# Fitting a minibinder to a von Hippel-Lindau protein surface

This site on the von Hippel-Lindau disease tumor suppressor protein from Actinoplanes xinjiangensis mixes aromatic rings with acidic and basic side chains. A binder has to cover the rings without leaving the neighboring charges buried and unpaired.

Target sequence: MVTVLSAQREKDLRSIETDKRTEIDFVNHRDESVVIYWLDYQGARERYLVLDSGDARQQPTFVGHPWVITTMGGHSLAVVLPADRPAQATIT

Starting 85-residue minibinder: GLLPLFALPPSKKMSPEKLAKIAAEFIRDFHERTGIRRFAVRLKMKDGTYRTREVPLSEGMEEEIRRFLEENPDLAYAHVMALPQ

Predicted starting complex, target first:
């Protein structure tokens, strides 16, 4: 399954160079929109999407690529690491 | 605005030809599933800047992407992007 980490882990994480493909199915169970970022190979955020309350997005990615979830106001909620097979990440 | 859809595999181990094939396959599949017709490839350069090129949803797409990647060997990574309709 995906690994959900404390948002504080963002500063220590970055994408690794790998070709092992996987997928995260982001599902937003919060009552508000969230913003989903990919952490690049240097640990910098790349904004991917705003995911509205109740919505889902199947996001292709690679094993070892961290993703950051924030509120619309920019408050960091979590870091999500993909599993080695497609798996759901429920945002609560 | 521009929406990143998919990060291409790292260029370190893949040729521009192979990366272009992957991007083109993704674009054709995404078009078939969603009806989106306008796409670009966006390069993140090692100096932190971006370069973006709209690519045709037609014969020649793969070659256009390959050429763009080859013209920019100093790229850090690339994304396939959806453009506004």

All structures and binding effects here are computed, not measured. Each design makes replacements in the best binder so far, which I call the template.

## The N-terminal segment and the central sheet

The Leu3→Gly variant is predicted to gain affinity and becomes the template. The loop leucine only grazes target Tyr48, and glycine makes no lasting contact. Binder Tyr77 now packs against target Glu46, so the benefit may be indirect.

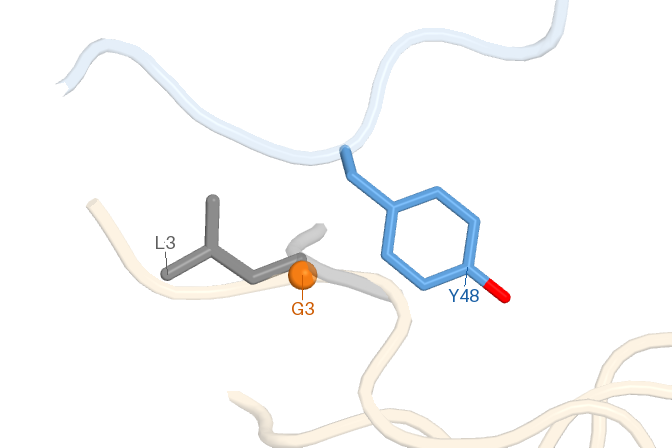
Leu3→Gly near target Tyr48, with the old side chain gray, the new one orange and target residues blue. Here and below, any dashes link polar atoms that lie close in one sampled model; the discussion ignores those that don't recur across predictions.

Arg42→Tyr is expected to leave the binder far less able to bind. The arginine, on strand 2, forms a salt bridge with target Glu46, while the variant has no reliable bound arrangement. A neutral ring probably cannot stand in for that charge pair.

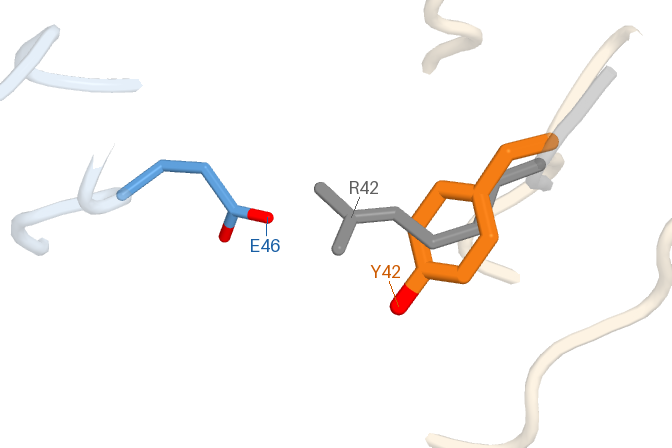
Arg42→Tyr with target Glu46.

The binder with Pro4→Trp underperforms the template in the prediction. This loop position trades packing on target Tyr48 for Arg57. Binder residues 5 to 7 pick up contacts with target Tyr48 and Trp38, but binder Lys12 loses target Glu17, suggesting that the bulky ring displaces the segment.

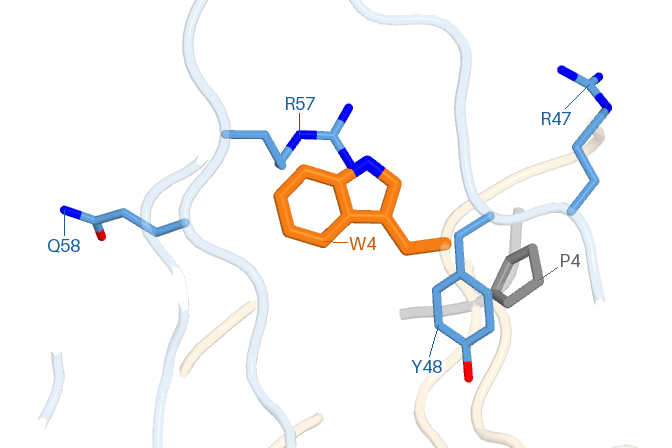
Pro4→Trp with target Arg47, Tyr48, Arg57 and Gln58.

Under Leu8→Ile, modelled binding is worse. The loop leucine brushes target Phe62, whereas isoleucine has no steady partner. Binder Ala7 and Pro10 gain contacts, but target Glu46 loses its salt bridge to binder Lys44 and its packing with binder Tyr50. Branching nearer the backbone may reshape the loop.

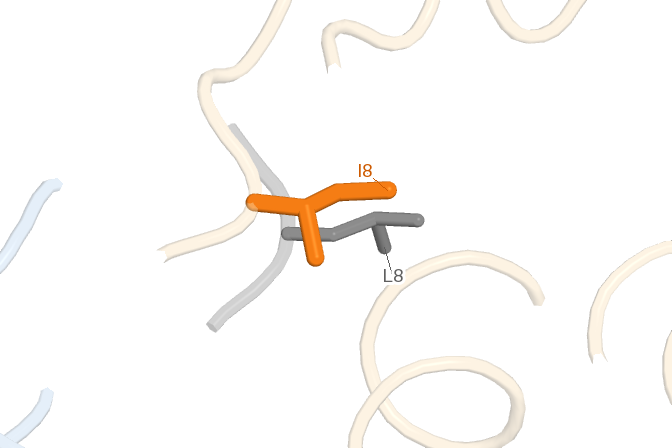
Leu8→Ile, with no target residue near enough to show.

The Phe6→Lys variant is predicted to lose affinity. Phenylalanine, on strand 1, lies against target Pro60 and Phe62. Lysine keeps only the Pro60 packing and puts a positive charge near target Arg21, while binder Lys44 and Tyr77 lose contacts with target Glu46. Any of these changes could contribute.

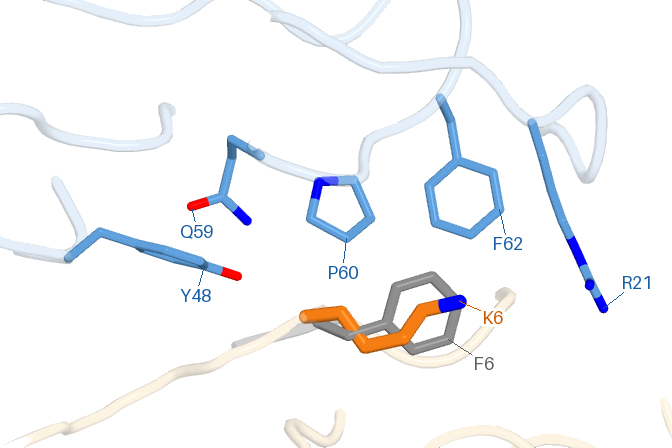
Phe6→Lys with target Arg21, Pro60 and Phe62.

Lys12→Arg is expected to leave the binder about as able to bind, so the template stays. Arginine keeps this loop's salt bridge to target Glu17, though not lysine's packing against it. Either cation seems to serve.

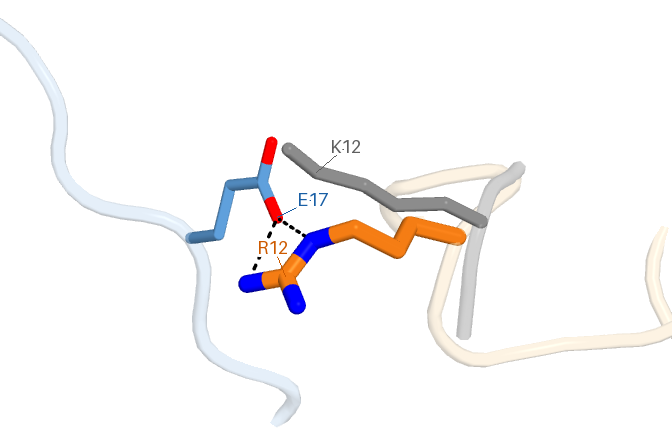
Lys12→Arg with target Glu17.

The design with Leu8→Met + Pro9→Thr is predicted to underperform the template. Methionine finds no steady contact, and position 9 moves from target Phe62 to Tyr41. Binder Pro10 and Lys12 both let go of target Glu17, and new packing elsewhere apparently does not compensate. Removing proline may loosen the loop, but the two effects cannot be separated.

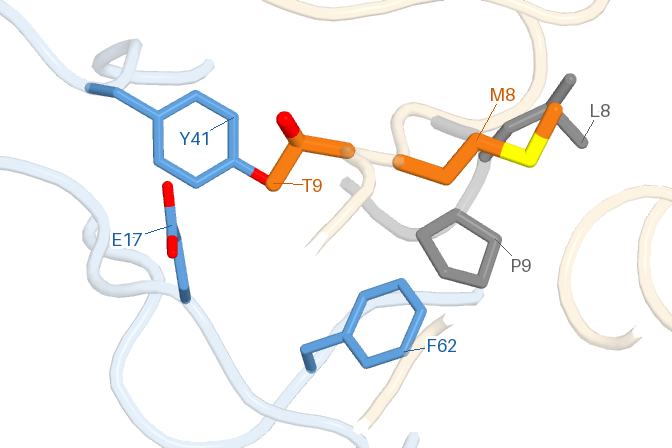
Leu8→Met + Pro9→Thr with target Glu17, Tyr41 and Phe62.

Under Phe6→Arg + Lys12→Gly, computed binding is better, and both replacements join the template. Arginine keeps target Pro60, gives up Phe62 and sits near the like-charged Arg21, while glycine drops the salt bridge to target Glu17.

Those look like losses, but two backbone hydrogen bonds appear, from binder Pro4 to target Arg57 and from binder Ala7 to target Tyr48. A better-seated main chain may outweigh the cost, although neither replacement can be credited alone.

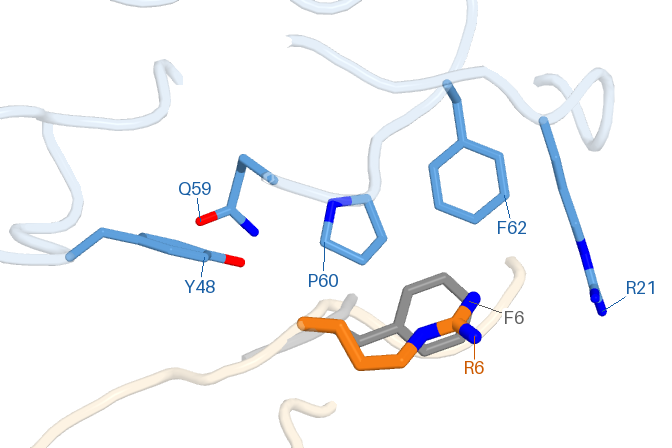
Phe6→Arg with target Arg21, Tyr48, Pro60 and Phe62.

## The first helix and the chain's tip

The Phe26→Ile variant is predicted to lose a great deal of affinity. Phenylalanine, in helix 1, has no steady target contact, yet the variant cannot be placed on the target with confidence. The contacts do not explain this; perhaps the ring supports the binder's own fold.

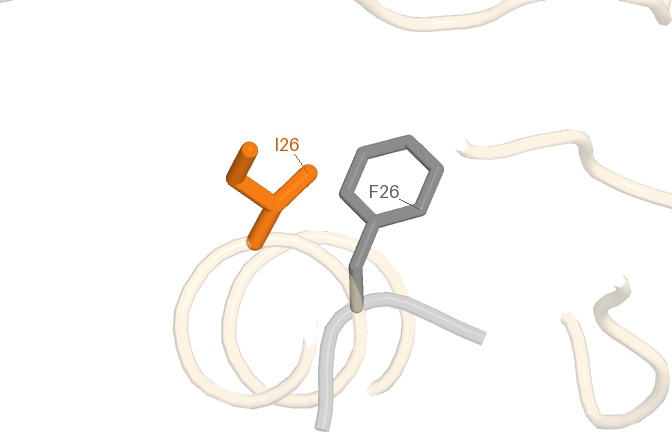
Phe26→Ile, with no target residue near enough to show.

Leu2→Lys is expected to leave the binder far better able to bind, and it is carried forward. Neither side chain holds a contact with the target, so the interface offers no direct explanation. Lysine may simply suit the tip of the chain better than a greasy leucine.

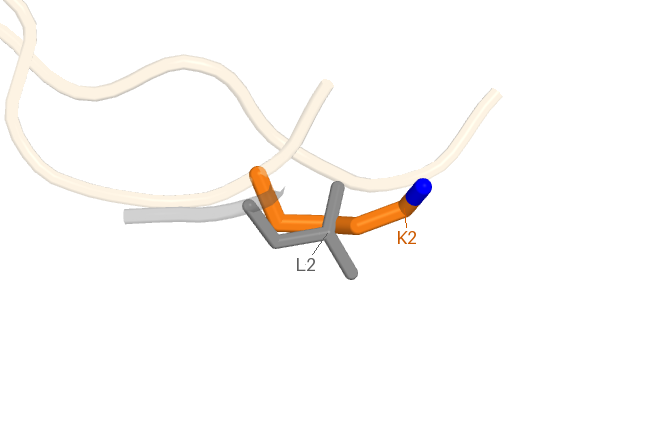
Leu2→Lys, with no target residue in range.

## The first strand and its loop

The binder with Arg6→Trp + Pro10→Ala falls far short of the template in the prediction. Tryptophan packs against target Arg21, Pro60 and Phe62, but alanine gives up proline's contacts with target Glu17, Thr18 and Tyr41. The binder shifts, and its Tyr50 and Tyr77 stop packing against target Glu46. Either the added bulk or the missing proline could be responsible.

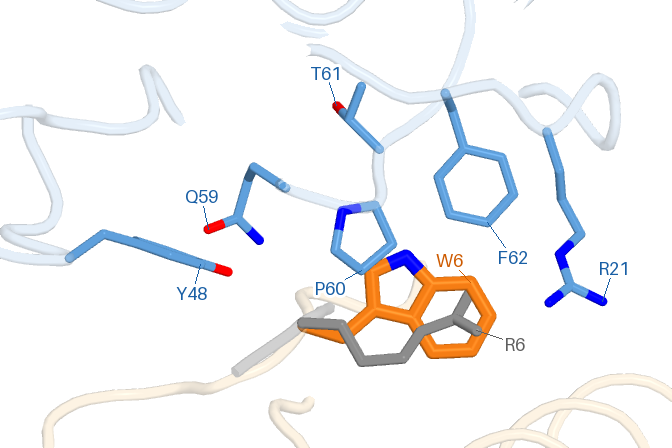
Arg6→Trp with target Arg21, Pro60 and Phe62.

Under Leu8→Pro, modelled binding is much worse. Where leucine only skims target Phe62, proline meets target Trp38, Tyr48, Thr61 and Trp67 in a shifted pose. Binder Lys2 and Gly3 find new partners, but the backbone bonds from binder Pro4 and Leu5 to target Arg57 and Gln59 break. Proline's constrained backbone probably reroutes the segment into a poorer fit.

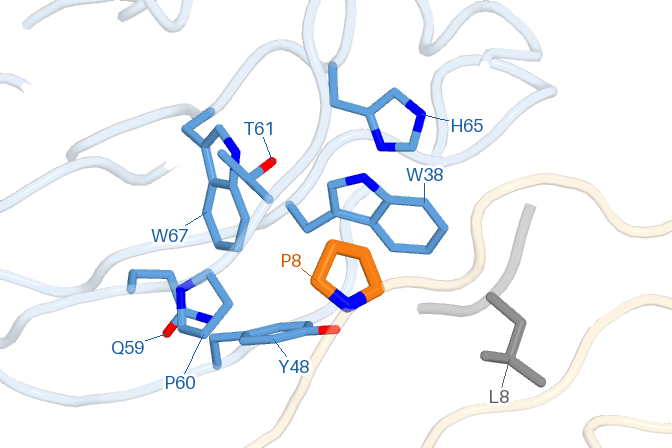
Leu8→Pro with target Trp38, Tyr48, Thr61 and Trp67, the old binder overlaid on the new pose.

## The fourth strand

The Tyr77→Arg variant is predicted to lose affinity sharply. Tyrosine rests against target Trp38, Asp40, Tyr41 and Glu46 and hydrogen-bonds to both acids. Arginine might seem a natural partner for them, yet no dependable pose emerges. This spot appears to need an aromatic ring more than a positive charge.

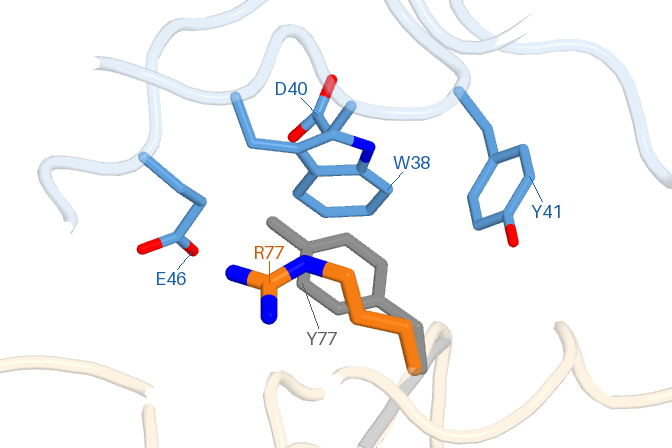
Tyr77→Arg with target Trp38, Asp40, Tyr41 and Glu46, the variant overlaid on the earlier pose.

Ala76→Glu is expected to leave the binder less able to bind. Alanine has no steady partner, and glutamate adds a hydrogen bond to target Gln42, but binder Pro4 loses its backbone bond to target Arg57. Extra negative charge may also be unwelcome beside a tyrosine that engages the target's acids.

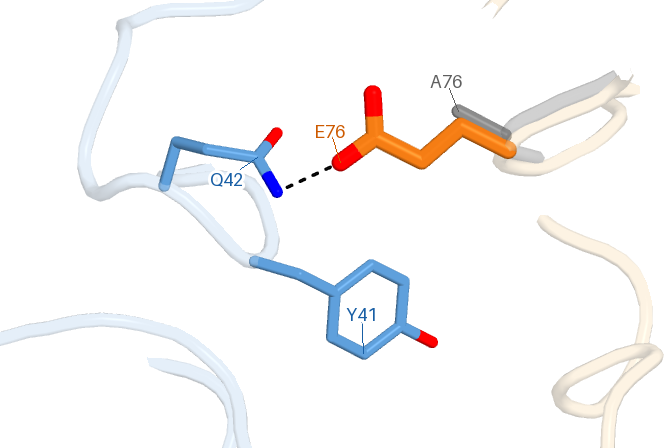
Ala76→Glu with target Tyr41 and Gln42.

The design with Tyr77→Phe is computed to underperform the template. Phenylalanine preserves the packing against target Trp38, Asp40, Tyr41 and Glu46, but lacks the hydroxyl that bonds to the acids. The penalty is smaller than with arginine, suggesting that both ring and hydroxyl contribute.

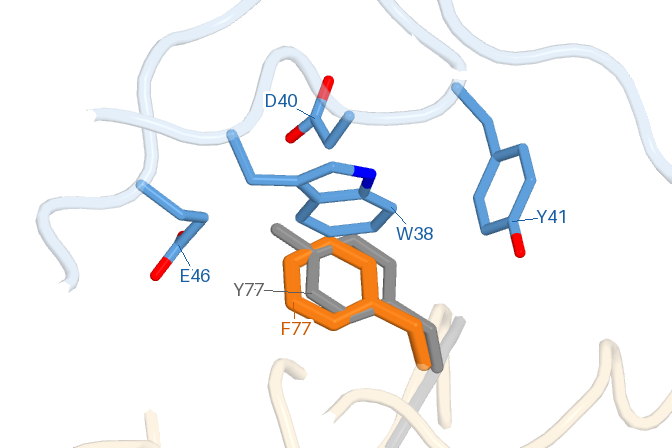
Tyr77→Phe with target Trp38, Asp40, Tyr41 and Glu46.

## The backbone along the first strand

Under Leu5→Asn + Leu8→Trp, predicted binding is far worse. In the template, Leu5 bonds through its backbone to target Gln59, and Leu8 lightly touches target Phe62. The variant has no trustworthy pose to inspect. Asparagine's low preference for strands and tryptophan's bulk are both plausible causes.

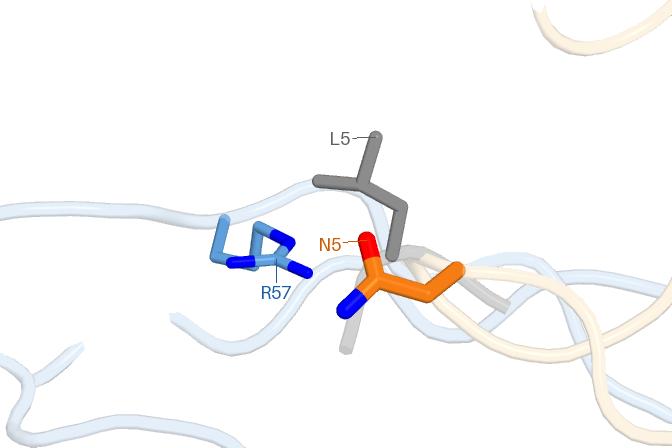
Leu5→Asn with target Arg57, the variant overlaid on the earlier pose.

The Ala7→Ile variant is predicted to lose much of its affinity. This residue's backbone hydrogen bond switches from target Tyr48 to Gln59 as the binder moves. Binder Pro4 loses its bond to target Arg57, and binder Tyr50 and Tyr77 lose packing against target Glu46. There may be no room for a branched side chain in the original arrangement.

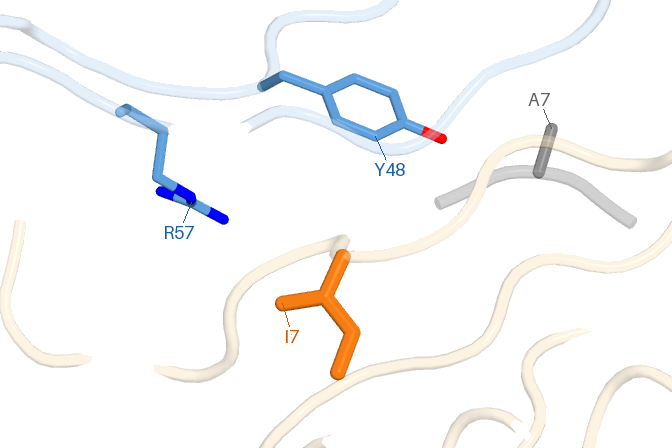
Ala7→Ile with target Tyr48 and Arg57, the old binder overlaid on the new pose.

## The whole interface

The best design carries Leu2→Lys + Leu3→Gly + Phe6→Arg + Lys12→Gly. It is predicted to bind far better than the start, with a confidently modelled interface.

Final sequence: GKGPLRALPPSGKMSPEKLAKIAAEFIRDFHERTGIRRFAVRLKMKDGTYRTREVPLSEGMEEEIRRFLEENPDLAYAHVMALPQ

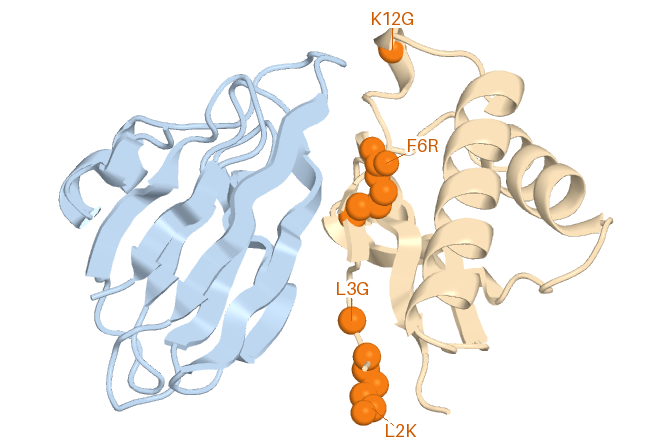
The final complex, with the target pale blue, the binder pale orange and side chains that differ from the start as orange spheres.

The predictions favor a binder that serves the target's rings and acids together. Binder Tyr77 does both, and is preferred over phenylalanine and especially arginine. Binder Arg42, Lys44 and Tyr50 surround target Glu46 with positive charges and a hydrogen bond, while binder His79 covers target Trp38 and Tyr48. Of those supporting residues, only Arg42 is tested directly.

Along the N-terminal segment, the predictions favor backbone hydrogen bonds from binder Pro4, Leu5 and Ala7 to target Arg57, Gln59 and Tyr48. In the binder, that goes with lysine at 2, glycine at 3, a small side chain at 7, leucine at 8 and retained prolines at 9 and 10. Arginine at 6 and glycine at 12 are supported only as a pair.

They disfavor bulk at binder positions 4 and 7, an acid at 76, and giving up Arg42 or Phe26. New local contacts are not worth having in these models when they come with a shift that costs the established backbone bonds or the packing on target Glu46.